# Fitting a nanobody to a transcription elongation factor

This site on a transcription elongation factor from Nitrososphaerota mixes oily side chains with charged ones. A binder must cover the former without stripping the latter of water and leaving them unpaired.

Target: MGRKRRKVIKVTRRKLPKVFSCPQCGMASIRVLINSEEPSKVVCGSCGLTWEKANVSKRKEAIDLYNEFVDEFMSRRG

Starting nanobody: QVQLQESGGGLVQAGGSLRVSCAASGRTASRYSMAWFRQAPGKEREFLAAMDRFGDTEYGDSVRGRFTISRDYAKNSVDLQLDGLRPEDTAVYYCAATGGFLPSESEEEYYYWGQGTQVTVSS

Backbone model:
Amino acid sequence: MGRKRRKVIKVTRRKLPKVFSCPQCGMASIRVLINSEEPSKVVCGSCGLTWEKANVSKRKEAIDLYNEFVDEFMSRRG
Amino acid sequence: QVQLQESGGGLVQAGGSLRVSCAASGRTASRYSMAWFRQAPGKEREFLAAMDRFGDTEYGDSVRGRFTISRDYAKNSVDLQLDGLRPEDTAVYYCAATGGFLPSESEEEYYYWGQGTQVTVSS
Repeated sequence: MGRKRRKVIKVTRRKLPKVFSCPQCGMASIRVLINSEEPSKVVCGSCGLTWEKANVSKRKEAIDLYNEFVDEFMSRRG
Repeated sequence: QVQLQESGGGLVQAGGSLRVSCAASGRTASRYSMAWFRQAPGKEREFLAAMDRFGDTEYGDSVRGRFTISRDYAKNSVDLQLDGLRPEDTAVYYCAATGGFLPSESEEEYYYWGQGTQVTVSS
């Protein structure tokens, strides 16, 4: 039974594998690496687009960091 | 690993020019937003100029029109041309980098810093 424990996730549904598209090249090759002691990173394995953010909580979800990355990428044109 | 090294500082007379360079490790100059700051003794660190990896730039009000930021892809560096120098431009000049996409005036946005290069402008 996939009910977990506790406390990391209140909803017991398993998340699907995270597949994130690159806003620059369109490929589904984004990797999100969350770290609280070094900059966290969002990197496209296909075109090499790299984004970093310092001081990200280890409790941050990959989707939330990905959304910040996309928002900032789109903002660069004003 | 991001490593930044400033060079090109020195002594110059008022009205003169100087070019400071920030050599960056690996592909840092093409993958990071880069900025120049300066700090004179007893003063707060001051934003001078930033350039994101897409070519967009930002300049501090005190240096707009006198300083020009540029990228040298052959040397993997981000340079700051200092023209019309004045004694009050005397300071340690620092290069900084961030993994964000936008140029920023806020020093808190920059995670990687060089050690600085001294620029001294005499009367």

Structures and outcomes alike are computed predictions, not measurements. Each mutant is made from, and compared with, the baseline, the best design so far. Substitutions always belong to the binder, whose binding loops are CDR1, CDR2 and CDR3. Numbering runs sequentially along each chain, without an antibody scheme.

## The loops facing the strands and helix

Q: How does R31Y with Y111F compare with the baseline?

A: It probably underperforms. Binder R31 originally grazes target G48 and T50, while binder Y111 rests against target P39 and A54. The mutant has no reliable placement, so its contacts are unknown.

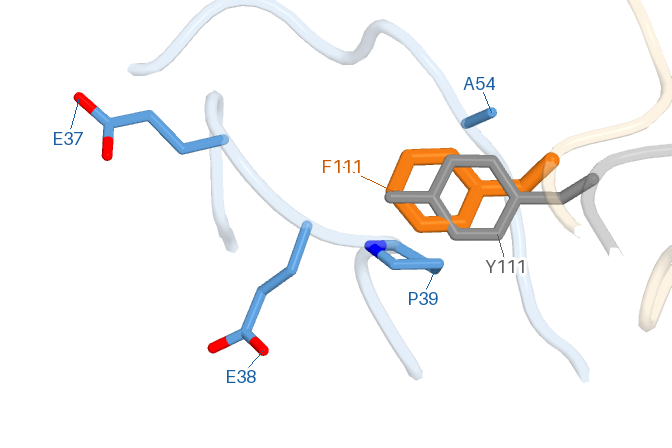
Y111F near target E37, E38, P39 and A54, with the old side chain gray, the new orange and target residues blue. Here and below, any dashes link polar atoms that lie close in one sampled model; the text counts only contacts that most of the models share.

Q: Does R31Y with G100N strengthen the binder's hold?

A: No, predicted binding gets far weaker. Binder G100 lightly touches target W51, E52 and E72. Asparagine may crowd that spot, but the new pose is uncertain.

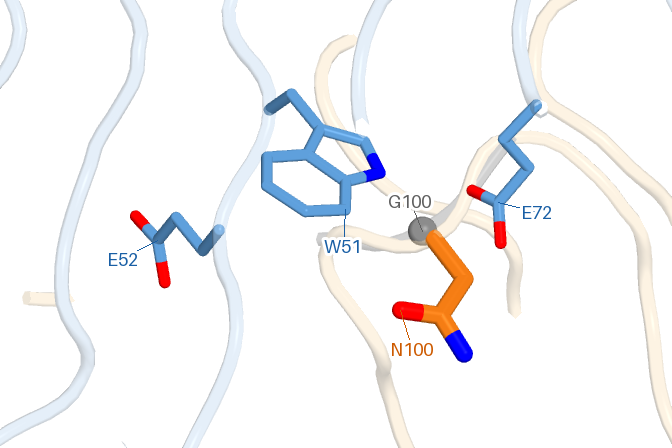
G100N beside target W51, E52 and E72.

Q: Should we expect G100L, F101N and Y111V to boost binding?

A: No, expect a steep decline. Binder F101 nestles among target L49, W51, F69, E72 and F73. Polar asparagine plausibly suits this largely oily patch poorly, though three substitutions and an unresolved pose obscure the cause.

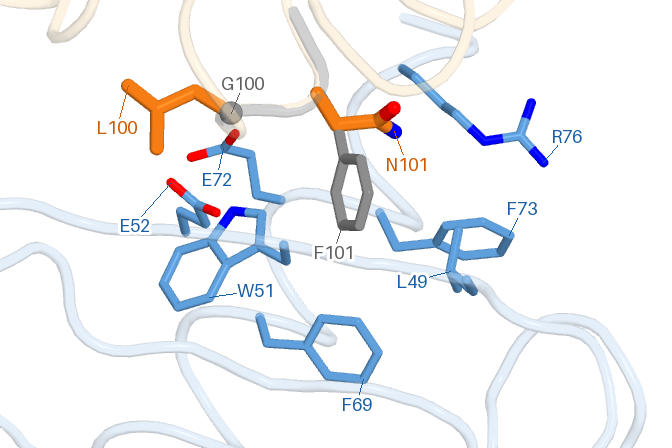
F101N and G100L overlaid on the baseline pose, near target W51, F69 and F73.

Q: True or false: F54L, G99S and F101L would cost some binding?

A: True, a large loss is predicted. Binder F54 lies against target F73 and R76. Leucine keeps binder positions 54 and 101 oily, so ring shape may matter, but the lost glycine could also be responsible. No dependable pose emerges.

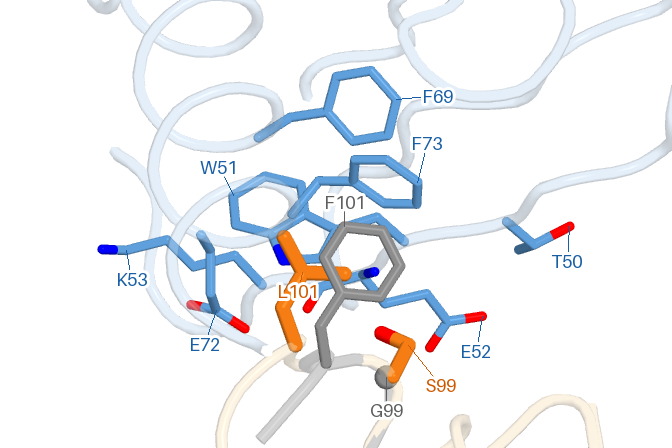
F101L and G99S overlaid on the baseline pose, near target W51, E52 and F73.

Q: Is binding preserved with R53K and G99D?

A: No, it is predicted to fall sharply. Binder R53 hydrogen-bonds to the backbone of target T50, and binder G99 pairs backbone to backbone with target E52. Aspartate might repel that glutamate, although the mutant's placement is unclear.

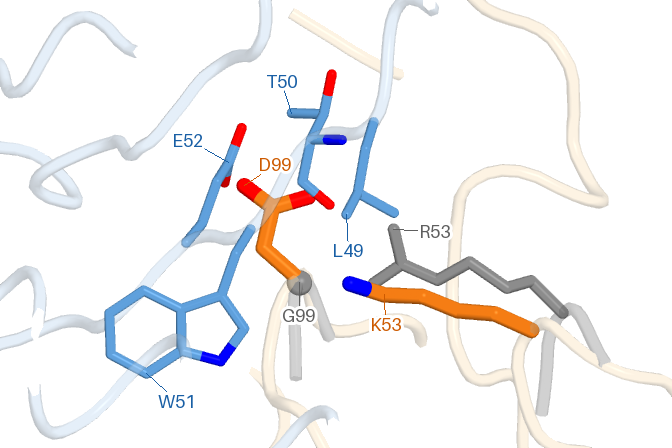
R53K and G99D overlaid on the baseline pose, near target T50 and E52.

Q: Better, worse or tie for G99S with Y111H?

A: Far worse, by prediction, with no settled pose. Serine retains the backbone groups that bond to target E52, so glycine's size or flexibility may matter. Histidine could also cover target P39 less well.

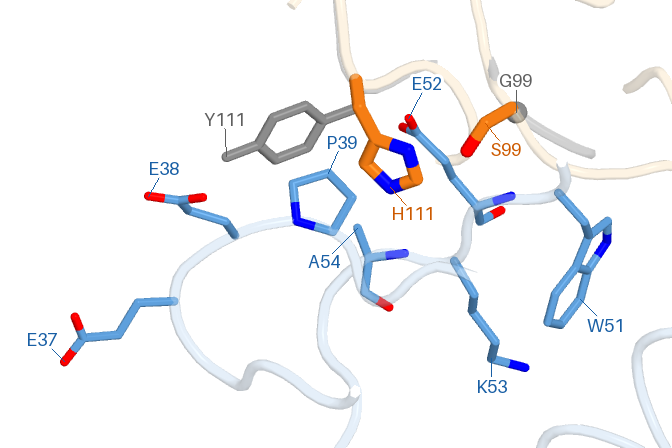
Y111H and G99S overlaid on the baseline pose, near target P39 and E52.

Q: How does R31Y with Y32S compare with the baseline?

A: It probably underperforms. Binder Y31 gains packing against target T50, but binder S32 loses the tyrosine's packing and hydrogen bond with target E52. That loss seems to outweigh the gain.

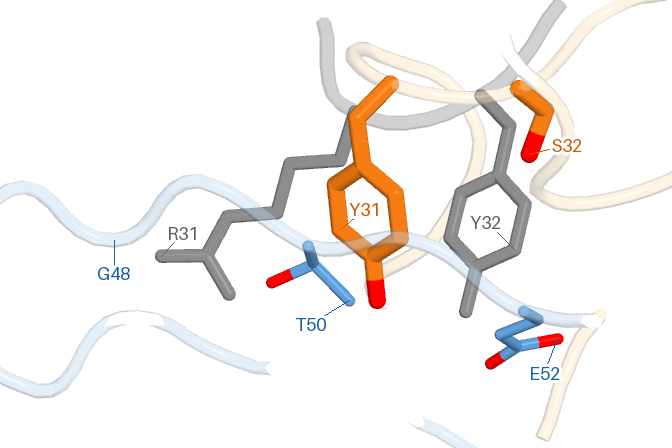
R31Y and Y32S beside target G48, T50 and E52.

Q: Do Y32L and G99Q strengthen binding?

A: No, modelled binding weakens greatly. Both original residues hydrogen-bond to target E52. Leucine lacks the hydroxyl and glutamine adds bulk, either of which might explain why the mutant cannot be placed confidently.

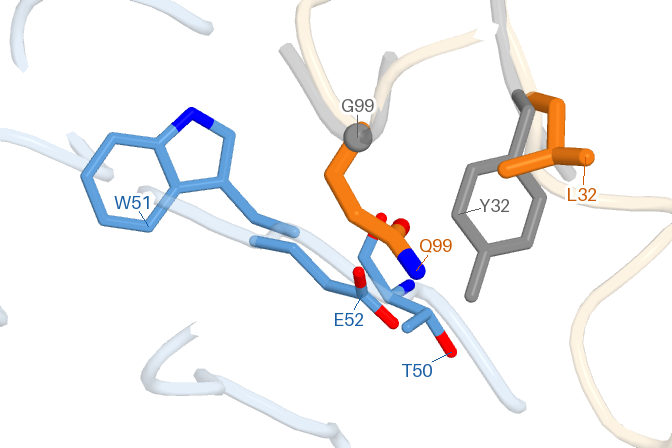
G99Q and Y32L overlaid on the baseline pose, near target T50, W51 and E52.

## The helix end and the opposite rim

Q: Should we expect a boost from L102G with Y111F?

A: No, expect a large decline. Binder L102 leans on target E72 and R76. Glycine removes that side chain and may loosen CDR3, though the resulting contacts are uncertain.

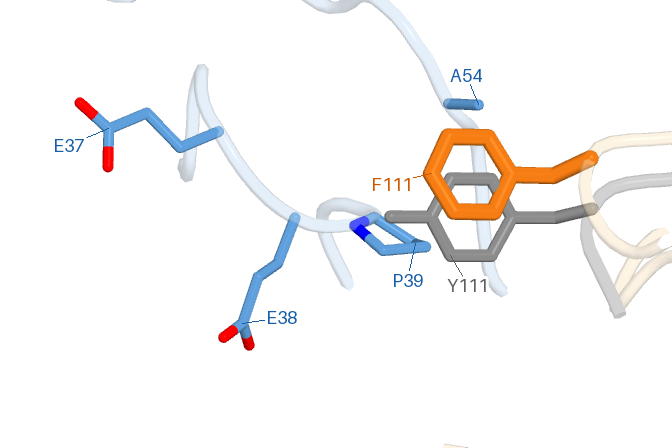
Y111F beside target E37, E38, P39 and A54.

Q: True or false: F54W with G100A would cost some binding?

A: False, predicted binding improves, and both substitutions enter the baseline. Binder W54 still packs against target F73 and R76, while binder A100 still only grazes target W51, E52 and E72. A broader ring or a stiffer loop could help, but their effects cannot be separated.

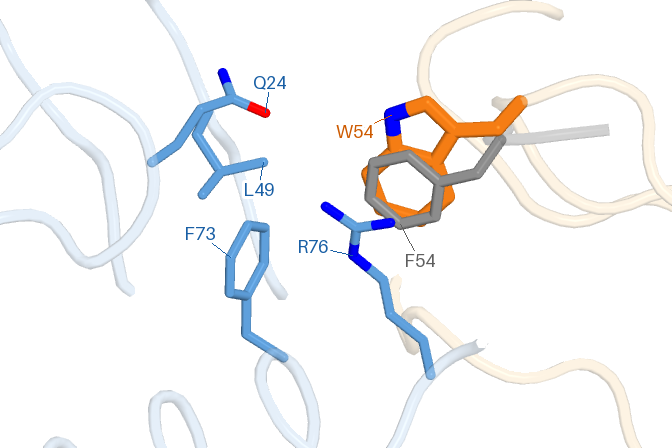
F54W among target Q24, L49, F73 and R76.

Q: Is binding preserved with D56R, Y111F and Y112L?

A: No, computed binding is much reduced, and the pose is unreliable. Binder Y112 packs against and hydrogen-bonds to target E52, a bond leucine's side chain cannot make. D56R may also bring positive charge near target R77.

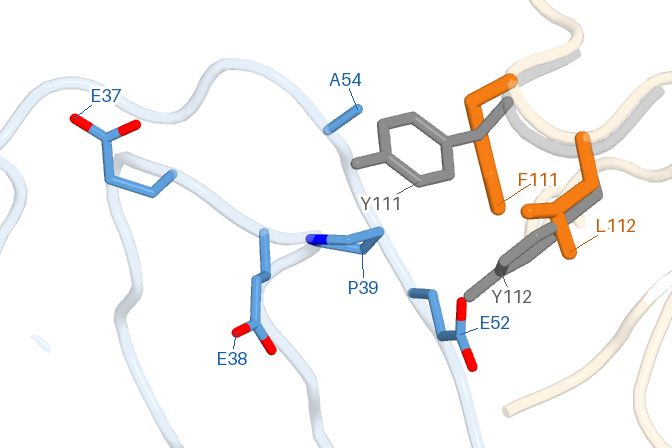
Y111F and Y112L overlaid on the baseline pose, near target P39 and E52.

Q: Better, worse or tie for R27L, G99D and Y112F?

A: Much worse, as modelled, with placement in doubt. Removing binder R27 should relieve repulsion from target K41, but adding an acid and deleting a hydroxyl near target E52 may cost more.

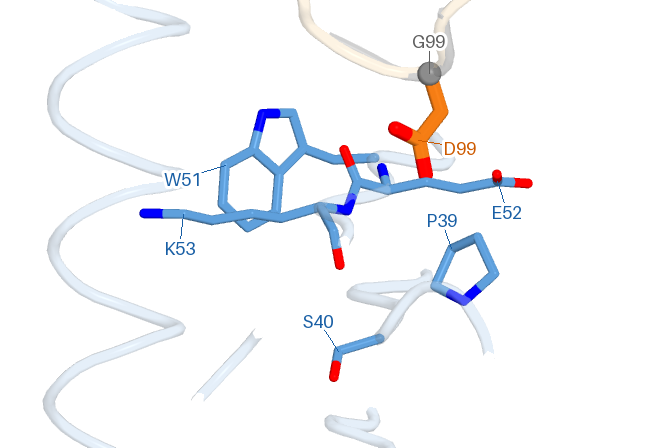
G99D overlaid on the baseline pose, near target W51, E52 and K53.

Q: How does W54Q with Y112M compare with the baseline?

A: It probably underperforms by a wide margin. The binder gives up one ring against target F73 and R76 and another against target E52. Without a trustworthy pose, either loss remains suspect.

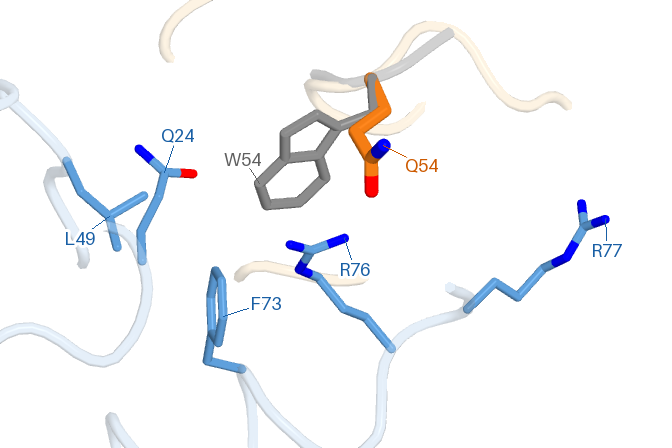
W54Q overlaid on the baseline pose, near target Q24, F73 and R76.

Q: Do L102R and P103I strengthen the binder's hold?

A: Yes, predicted binding strengthens, and both are carried forward. Binder position 102 trades packing against target E72 and R76 for a hydrogen bond to the backbone of target S75. Arginine may suit the exposed carbonyls at this helix end. Binder position 103 makes no lasting contact before or after, though replacing proline could reshape the loop.

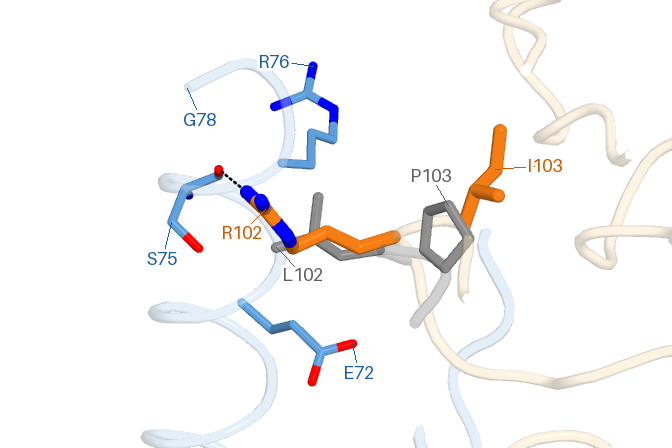
L102R and P103I with target E72, S75 and R76.

## The central strand and its surroundings

Q: Should we expect W54D with G99N to boost binding?

A: No, expect a severe decline. Binder W54 now hydrogen-bonds to target Q24 and covers target L49, F73 and R76. Aspartate likely cannot replace that surface, and asparagine may disturb the backbone pairing with target E52. The new arrangement is unresolved.

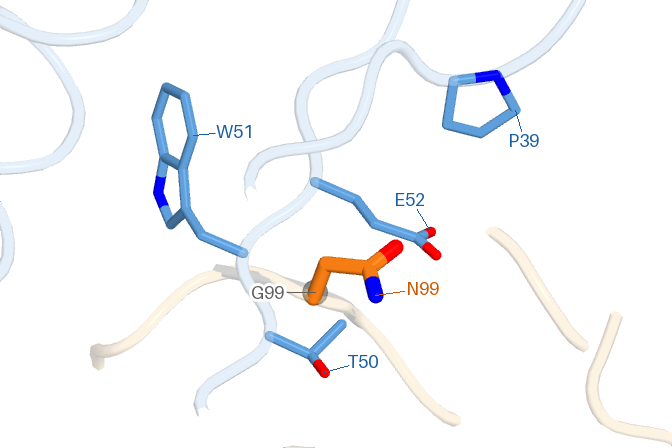
G99N overlaid on the baseline pose, near target T50, W51 and E52.

Q: True or false: S33V, R53I and T98S would cost some binding?

A: False, a gain is predicted, and all three join the baseline. Binder position 53 loses its hydrogen bond to target T50 and only brushes target L49. Binder positions 33 and 98 still lack steady contacts, while binder R31 now packs against target G48. These contacts do not clearly explain the gain.

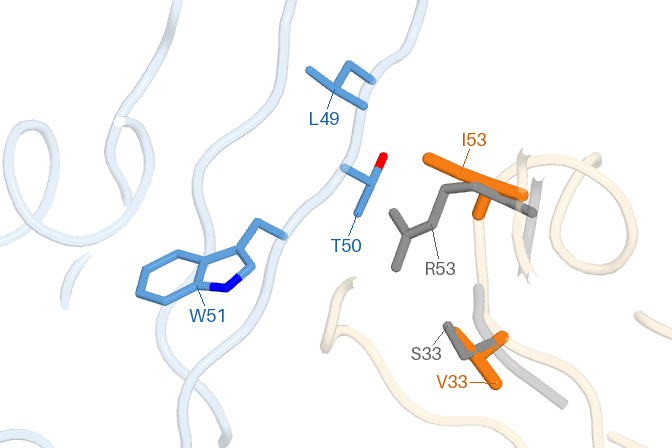
R53I and S33V with target L49, T50 and W51.

Q: Is binding preserved with R31G and Y32F?

A: No, predicted binding is reduced. Binder G31 loses the packing against target G48, and binder F32 merely grazes target E52, suggesting a role for the missing hydroxyl. Elsewhere, binder R27 approaches like-charged target K41, and binder F101 regains a backbone hydrogen bond to target E72.

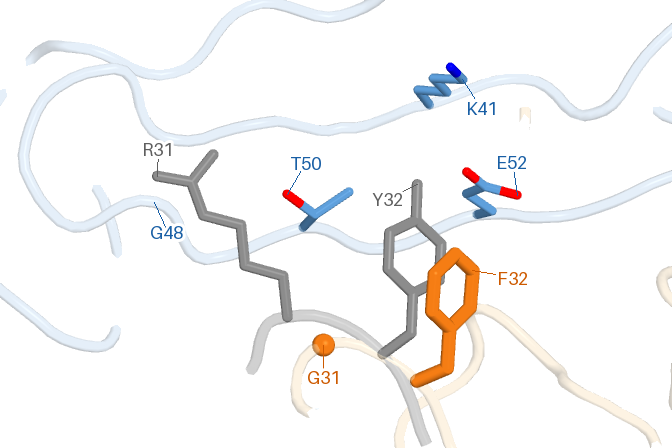
Y32F and R31G with target K41, G48, T50 and E52.

Q: Better, worse or tie for A100Y, F101R and Y111F?

A: Far worse is the prediction. Arginine would put charge into the oily patch around target W51, F69 and F73, and tyrosine may not fit where alanine does. No convincing pose distinguishes these explanations.

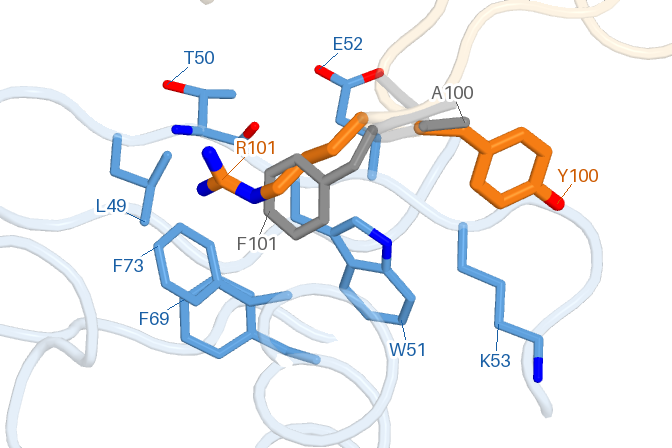
F101R and A100Y overlaid on the baseline pose, near target W51, F69 and F73.

Q: How does R31F with R102Q compare with the baseline?

A: It probably falls far short. Binder F31 loses steady contact with the target, while binder Q102 hydrogen-bonds to target S75 and packs against target E72. Losing two positive charges may matter, but the contacts do not explain so large a drop.

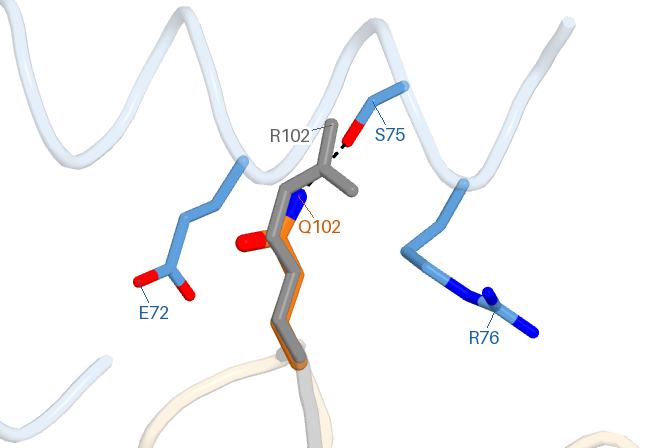
R102Q near target E72, S75 and R76, with the baseline binder overlaid on the mutant's pose.

## The whole interface

The best design carries S33V, R53I, F54W, T98S, G100A, L102R and P103I. It is predicted to bind far better than the start, with a confidently modelled interface.

Final nanobody: QVQLQESGGGLVQAGGSLRVSCAASGRTASRYVMAWFRQAPGKEREFLAAMDIWGDTEYGDSVRGRFTISRDYAKNSVDLQLDGLRPEDTAVYYCAASGAFRISESEEEYYYWGQGTQVTVSS

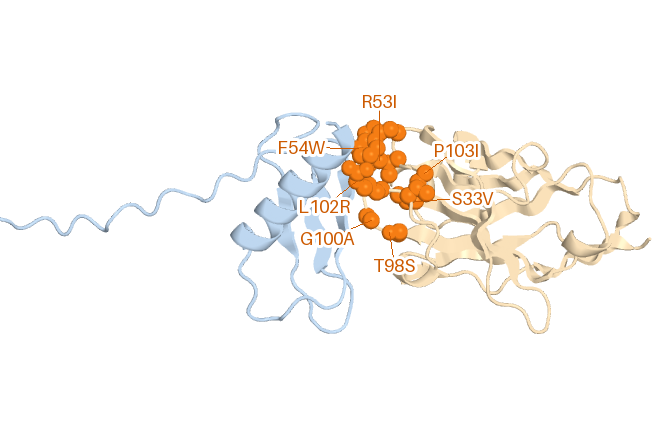
The final complex, with the target pale blue, the binder pale orange and side chains changed from the start as orange spheres.

The predictions favor a binder with two aromatic anchors: F101 in the patch formed by target L49, W51, F69, E72 and F73, and W54 against target Q24, F73 and R76. They also favor surrounding target E52 with hydrogen bonds from binder Y32, Y112 and the backbone of G99, with a small residue at binder position 100.

Around this core, the favored design sets binder R31 against target G48, binder Y111 against target P39 and binder R102 at the backbone of target S75. Binder D52 and D56 form salt bridges with target R76.

The predictions disfavor mutants that replace binder G99, put anything bulky at 100, remove the rings at 54 or 101, or give up the tyrosines at 32, 111 and 112 or the arginines at 31 and 102. Because every mutant combines substitutions, each single-position preference remains an inference.